# Substitutions in a minibinder against an anti-sigma factor antagonist

The target is an anti-sigma factor antagonist from Nitrospirota.

Target sequence: MQITERRIGQSIILDLTGELSYANRTTFKAAVERSKRAGCRHLILNMQGVRFLDSSALGTLALLAQSFPAAQGMVSLLNPQSYVKEIITLANLHQILPVYNSEQDALAGSRLPAAG

Starting sequence of the 94-residue minibinder: SNITVTVKERKGNKLTLQLNADVPIKKSVIEMVQKIMLSILSGNTNITEVILLISEKYFSEDAADDADDADADDDLLFKILGEFALVVLHYFHN

Backbone model:
Amino acid sequence: MQITERRIGQSIILDLTGELSYANRTTFKAAVERSKRAGCRHLILNMQGVRFLDSSALGTLALLAQSFPAAQGMVSLLNPQSYVKEIITLANLHQILPVYNSEQDALAGSRLPAAG
Amino acid sequence: SNITVTVKERKGNKLTLQLNADVPIKKSVIEMVQKIMLSILSGNTNITEVILLISEKYFSEDAADDADDADADDDLLFKILGEFALVVLHYFHN
């Protein structure tokens, strides 16, 4: 698994390439922790390069959604391939991880209301 | 470690799941898993309550925090949630 970080405003995009799996969870977790320490308000996981998920990857994504500071930020998915998107949807993960089909939409969706 | 999650029963808005494990599972891990399971189900199913049946042989609470144990707890979280994701896939869409 290869991960490239891109910073755009208050968002960080993680470009994931390869397999999202139990074997790669430490690399993925480290990238997430770097993003949290950088203070990003929106973490966007670019799934376009993800060719395979195992069952533990679904659990990892579910845990990520819970572990991100809800009051100060959120996590979303970007461009999952067709079968990956189907698995995410059938596992109901889209209920806790918004899925976007363009980077522009993901970045637009990351803007939290500044006023109550 | 060998972990399974299976549907025991669904009655109305209540889903009962059986968690089987062959290693000790901390109370804090179980509480996190239940929170996440309900979050996954509450938005587009009629499920408002998840009951997780746990083998008492392997239910435990560790009073001391240990960095090595924290990594093992994360590993258990990932496996349990992965098994749960398969339950959602198979039970609610097949």

All structures and outcomes are computed rather than measured, with each substitution's effect inferred from the predicted interface.

## Variant 1: L77D

In the model, L77D renders the binder less sticky toward the target. Binder L77, in helix 2, rests against target L63, whereas the aspartate variant has no reliable placement on the target. A short, charged side chain is probably a poor partner for that leucine. The starting design remains the parent sequence, the best so far and the basis of the next variant.

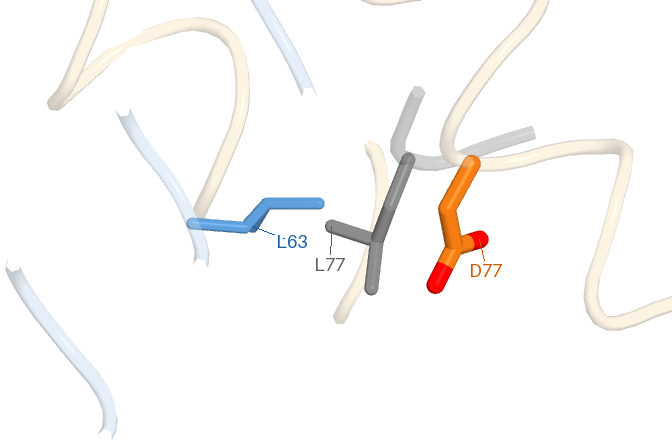
Binder L77D beside target L63, with the old side chain gray, the new one orange and target residues blue. Dashes in these pictures mark polar contacts in a single prediction; the text follows the consensus of the predictions, so the two can differ.

## Variant 2: L86F

The predicted interaction of the L86F variant loses strength against the parent sequence. L86, in binder helix 2, contacts target S55. With phenylalanine the bound arrangement is uncertain, possibly because the rigid ring needs more room than this site offers. The binder keeps L86.

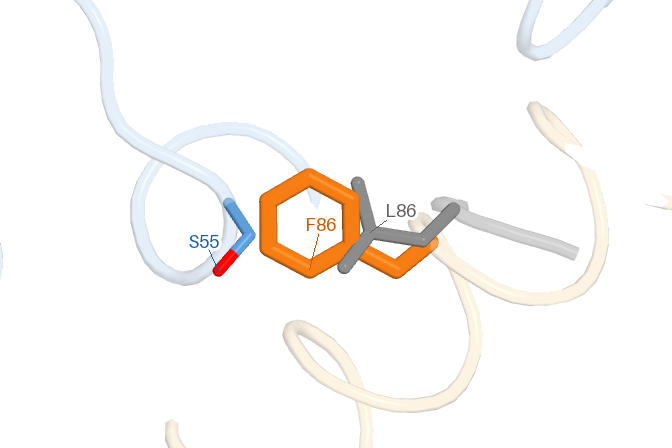
Binder L86F beside target S55.

## Variant 3: L86I

The predicted effect of L86I is that binding gets weaker. Isoleucine matches the size of the leucine that meets target S55 but branches closer to the backbone, and the variant cannot be placed with confidence. Along with the phenylalanine result, this suggests that hydrophobicity alone is not enough here. The parent sequence stands.

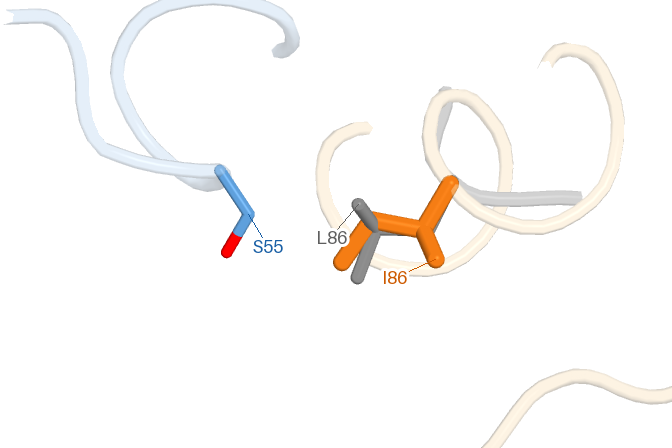
Binder L86I near target S55, with the variant laid onto the parent sequence's pose.

## Variant 4: L81Q

Next is L81Q, which is predicted to hurt binding. In helix 2, binder L81 lies against target G59 and L63, where glycine's lack of a side chain leaves room on the helix surface. Glutamine yields no dependable complex, perhaps because its amide gives up water without finding hydrogen-bond partners. The substitution is dropped.

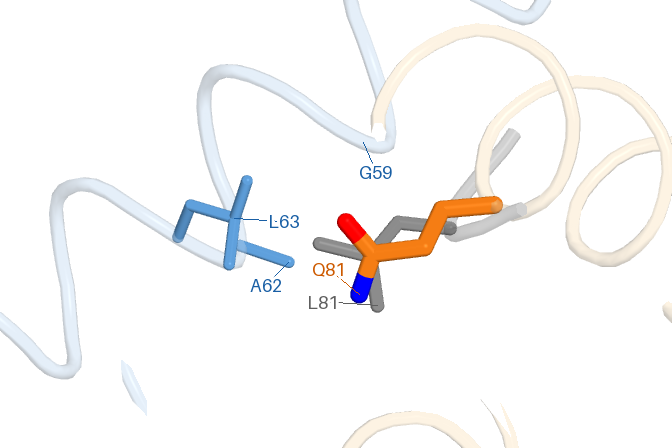
Binder L81Q with target G59, A62 and L63.

## Variant 5: H93K

As modelled, H93K makes the binder hold the target less tightly. Binder H93, in the loop at the C-terminus, touches target L90 and hydrogen-bonds to its backbone. A flexible, charged lysine may not reproduce the ring's fit, though the variant's position is too uncertain to show this. The binder retains H93.

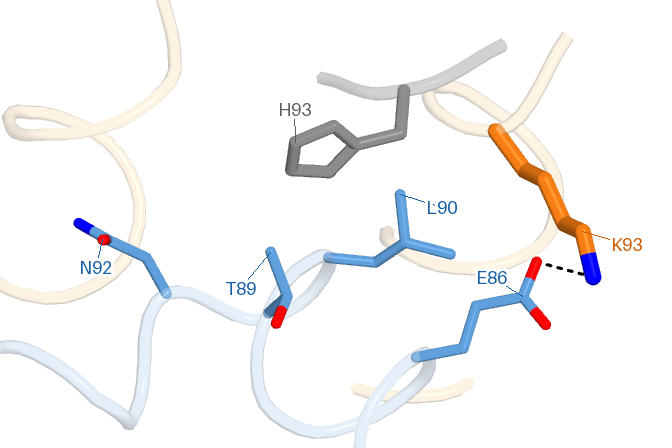
Binder H93K with target E86, T89, L90 and N92.

## Variant 6: L86V

The computed interaction of the L86V variant is weaker than that of the parent sequence. Valine may be too short to replace leucine against target S55, and no trustworthy bound structure emerges. Larger, equal-sized and smaller hydrophobic replacements all fare worse, which points to a preference for leucine's shape. Binder L86 stays.

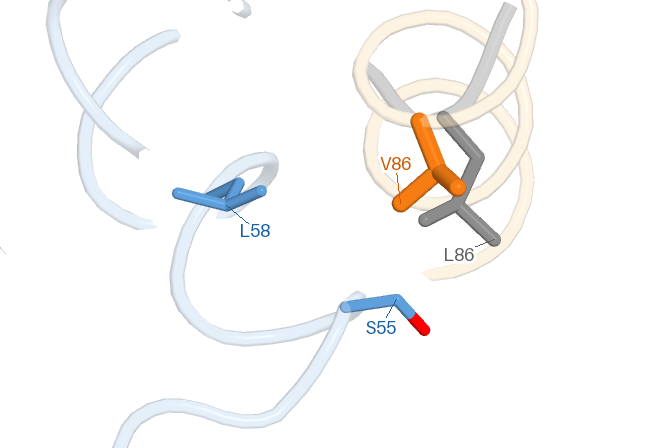
Binder L86V near target S55 and L58, with the variant laid onto the parent sequence's pose.

## Variant 7: L89I

The expected effect of L89I is that binding gets much stronger. Near the end of binder helix 2, isoleucine meets the same target residues as leucine, L90 and A91. Elsewhere, binder K79 gains a contact with target Y22.

The unchanged local partners do not explain so large a gain. One possibility is that the different branching lets the whole helix settle more favorably. L89I is carried into the parent sequence.

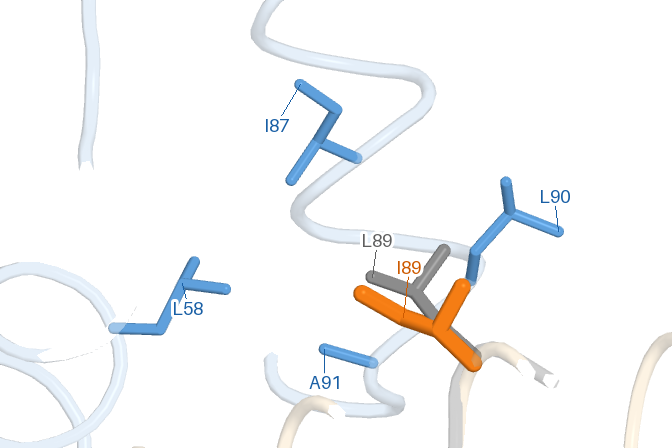
Binder L89I with target L58, I87, L90 and A91.

## Variant 8: A85F

A85F comes next, and it hurts predicted binding. In helix 2, binder A85 touches target L58. Phenylalanine keeps that contact and also reaches target G59, A62 and A91, while binder G82 gains a backbone hydrogen bond to target S55.

The added contacts bring no net benefit, perhaps because accommodating the ring disturbs the fit of the rest of the helix. The parent sequence keeps A85.

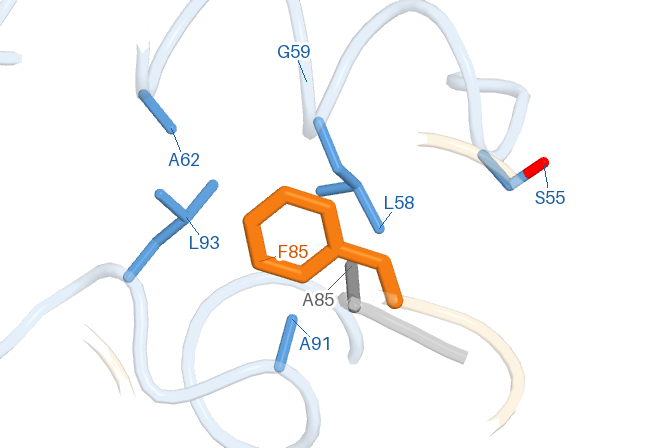
Binder A85F among target S55, L58, G59, A62, A91 and L93.

## Variant 9: L81N

In the prediction, L81N leaves the binder far less sticky toward the target. The leucine that covers target G59 and L63 gives way to a polar amide, and the binder no longer has a well-defined position. As with glutamine, the likely cause is the loss of nonpolar packing. Binder L81 is retained.

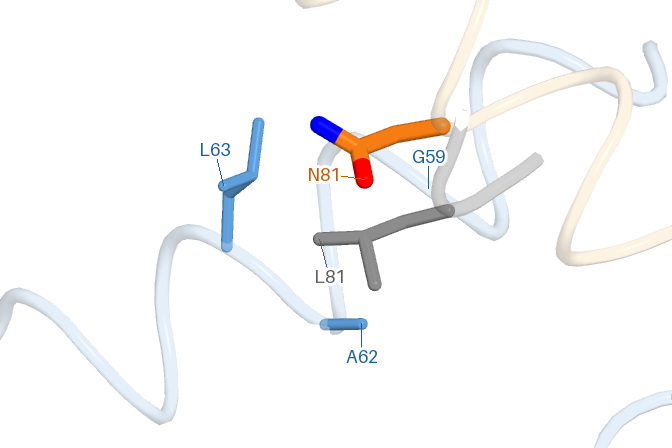
Binder L81N with target G59, A62 and L63.

## Variant 10: G43Y

The modelled interaction of the G43Y variant loses a great deal of strength against the parent sequence. Binder G43, in a loop after helix 1, only grazes target Q95, and tyrosine does the same, so the contacts do not explain the loss. Glycine can adopt backbone angles that strain other residues, and this loop may need that freedom. The substitution is set aside.

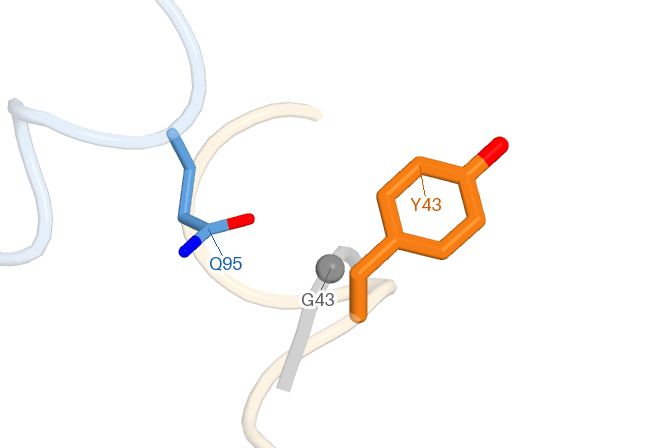
Binder G43Y near target Q95.

## Variant 11: F78V

The predicted effect of F78V is that binding gets far stronger. In the current parent sequence, F78 of helix 2 leans on target T60 and L63. Valine keeps target T60, gives up L63 and picks up S56 and G59.

These partners are all small, so a compact side chain may let the two helices approach more closely than a bulky ring does. F78V joins L89I in the parent sequence.

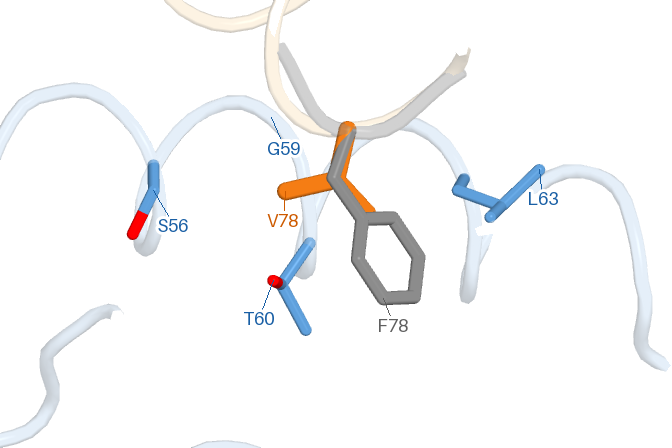
Binder F78V with target S56, G59, T60 and L63.

## Variant 12: D71I

Next is D71I, which leaves predicted binding about the same. D71, in binder helix 2, forms a salt bridge with target K29, while isoleucine makes no lasting target contact. The bridge appears to contribute little, as is common when water competes for both charges. With no clear gain, the parent sequence keeps D71.

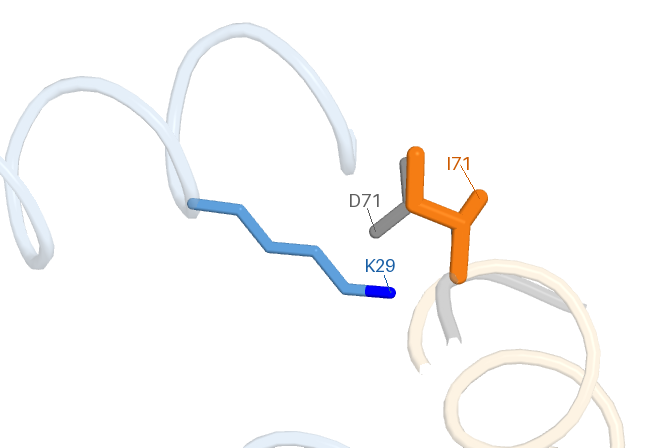
Binder D71I beside target K29.

## Variant 13: V78A

In the model, V78A renders the binder about as sticky toward the target as before. Of valine's target partners, S56, G59 and T60, alanine retains only T60. New contacts appear elsewhere: binder D74 with target L63, binder D75 with target R25, and binder V88 with target N92.

These may offset the local loss. The similar results for alanine and valine also suggest that the benefit of F78V comes mainly from removing bulk. V78 stays in the parent sequence.

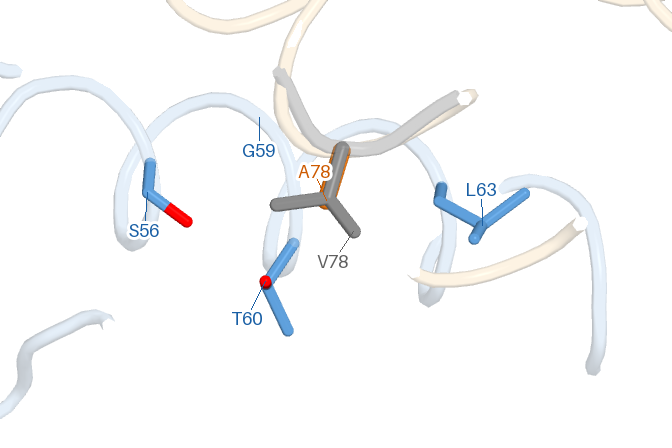
Binder V78A with target S56, G59, T60 and L63.

## Variant 14: V33A

The computed interaction of the V33A variant gains strength over the parent sequence. Position 33 lies in binder helix 1, and neither valine nor alanine touches the target consistently, so direct contacts do not account for the gain. Alanine favors helices more than valine does, and its smaller size may also ease packing within the binder. V33A is carried forward with F78V and L89I.

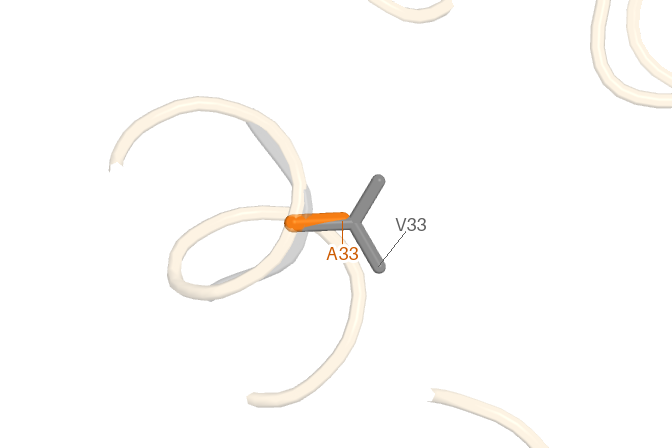
Binder V33A, with no target residue close enough to be drawn.

## Variant 15: L81D

The expected effect of L81D is that binding gets much weaker. Binder L81 now lies against target G59, A62 and L63, and with aspartate the binder cannot be positioned reliably. Burying a charge on this nonpolar patch is probably costly, in keeping with the losses for glutamine and asparagine. The parent sequence is unchanged.

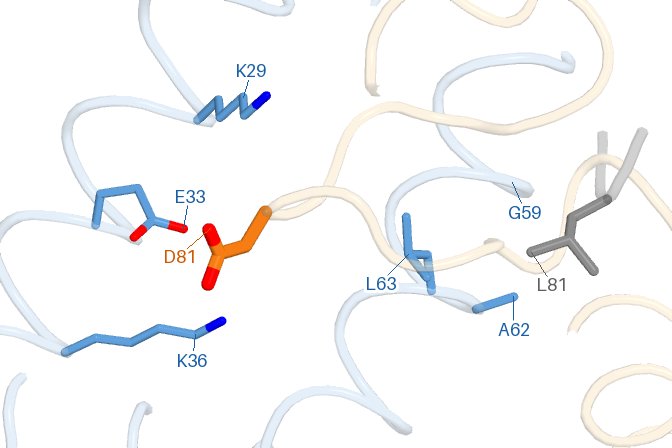
Binder L81D laid onto the parent sequence's pose, with target K29, E33, K36, G59, A62 and L63.

## Variant 16: A33S

With A33S, predicted binding is essentially unchanged. Like alanine, serine at this helix 1 position has no persistent contact with the target. Serine is small but less helix-favoring, so size may explain alanine's advantage over valine better than helix preference does. The parent sequence keeps A33.

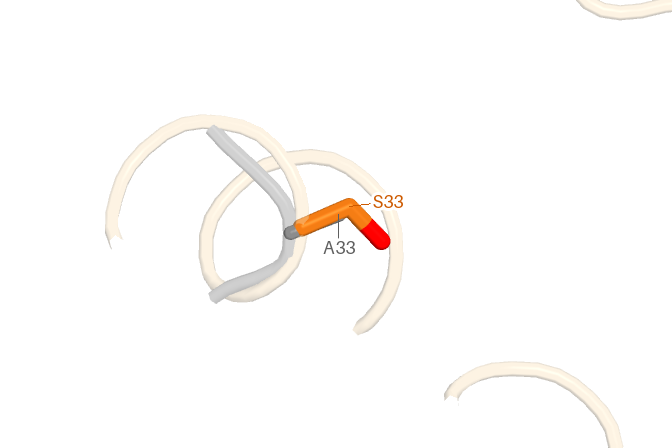
Binder A33S, with no target residue near enough to be shown.

## The resulting design: V33A, F78V and L89I

The best design overall carries V33A, F78V and L89I. Its interface is modelled with confidence, and its predicted binding is far stronger than that of the starting design.

Final sequence: SNITVTVKERKGNKLTLQLNADVPIKKSVIEMAQKIMLSILSGNTNITEVILLISEKYFSEDAADDADDADADDDLLVKILGEFALVVIHYFHN

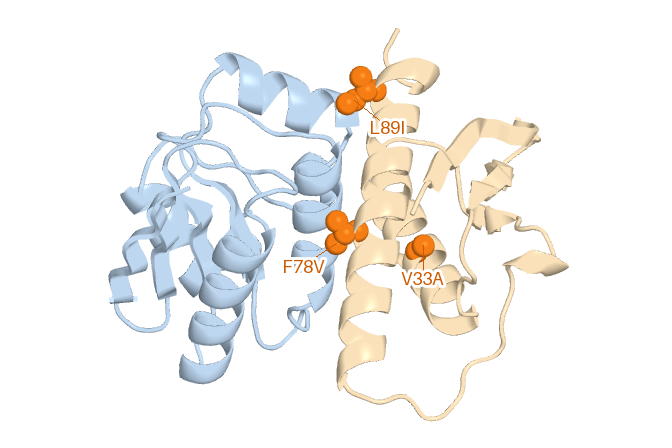
The whole final complex, with the target pale blue, the binder pale orange and the side chains from V33A, F78V and L89I as orange spheres.

## What this target wants from a binder

The predictions favor a mostly hydrophobic helix 2 whose side chains are closely matched in size to the target surface from S55 to L63. Binder L77 meets target L63, and binder L81 covers target G59, A62 and L63. Binder position 78 does best with a small residue, valine or alanine, facing target T60. Alanine is preferred to phenylalanine at binder position 85, against target L58. Branching matters further along the binder, where leucine is favored at 86 against target S55, and isoleucine at 89 against target L90 and A91.

Outside helix 2, the predictions favor a small residue at binder position 33, glycine over tyrosine at 43, and histidine over lysine at 93. Binder I36 contacts target A62, L63 and Q66, binder I40 contacts target N92, L93 and I96, and binder N44 hydrogen-bonds to target N92, but no variant tests these positions. The salt bridge from binder D75 to target R25 is also untested, while that from binder D71 to target K29 appears dispensable.

On the binder, the predictions argue against aspartate at 77, polar or charged residues at 81, isoleucine or valine at 86, and bulky aromatic rings at 43, 78, 85 and 86. Overall, they favor a well-fitting side chain over one that simply touches more of the target.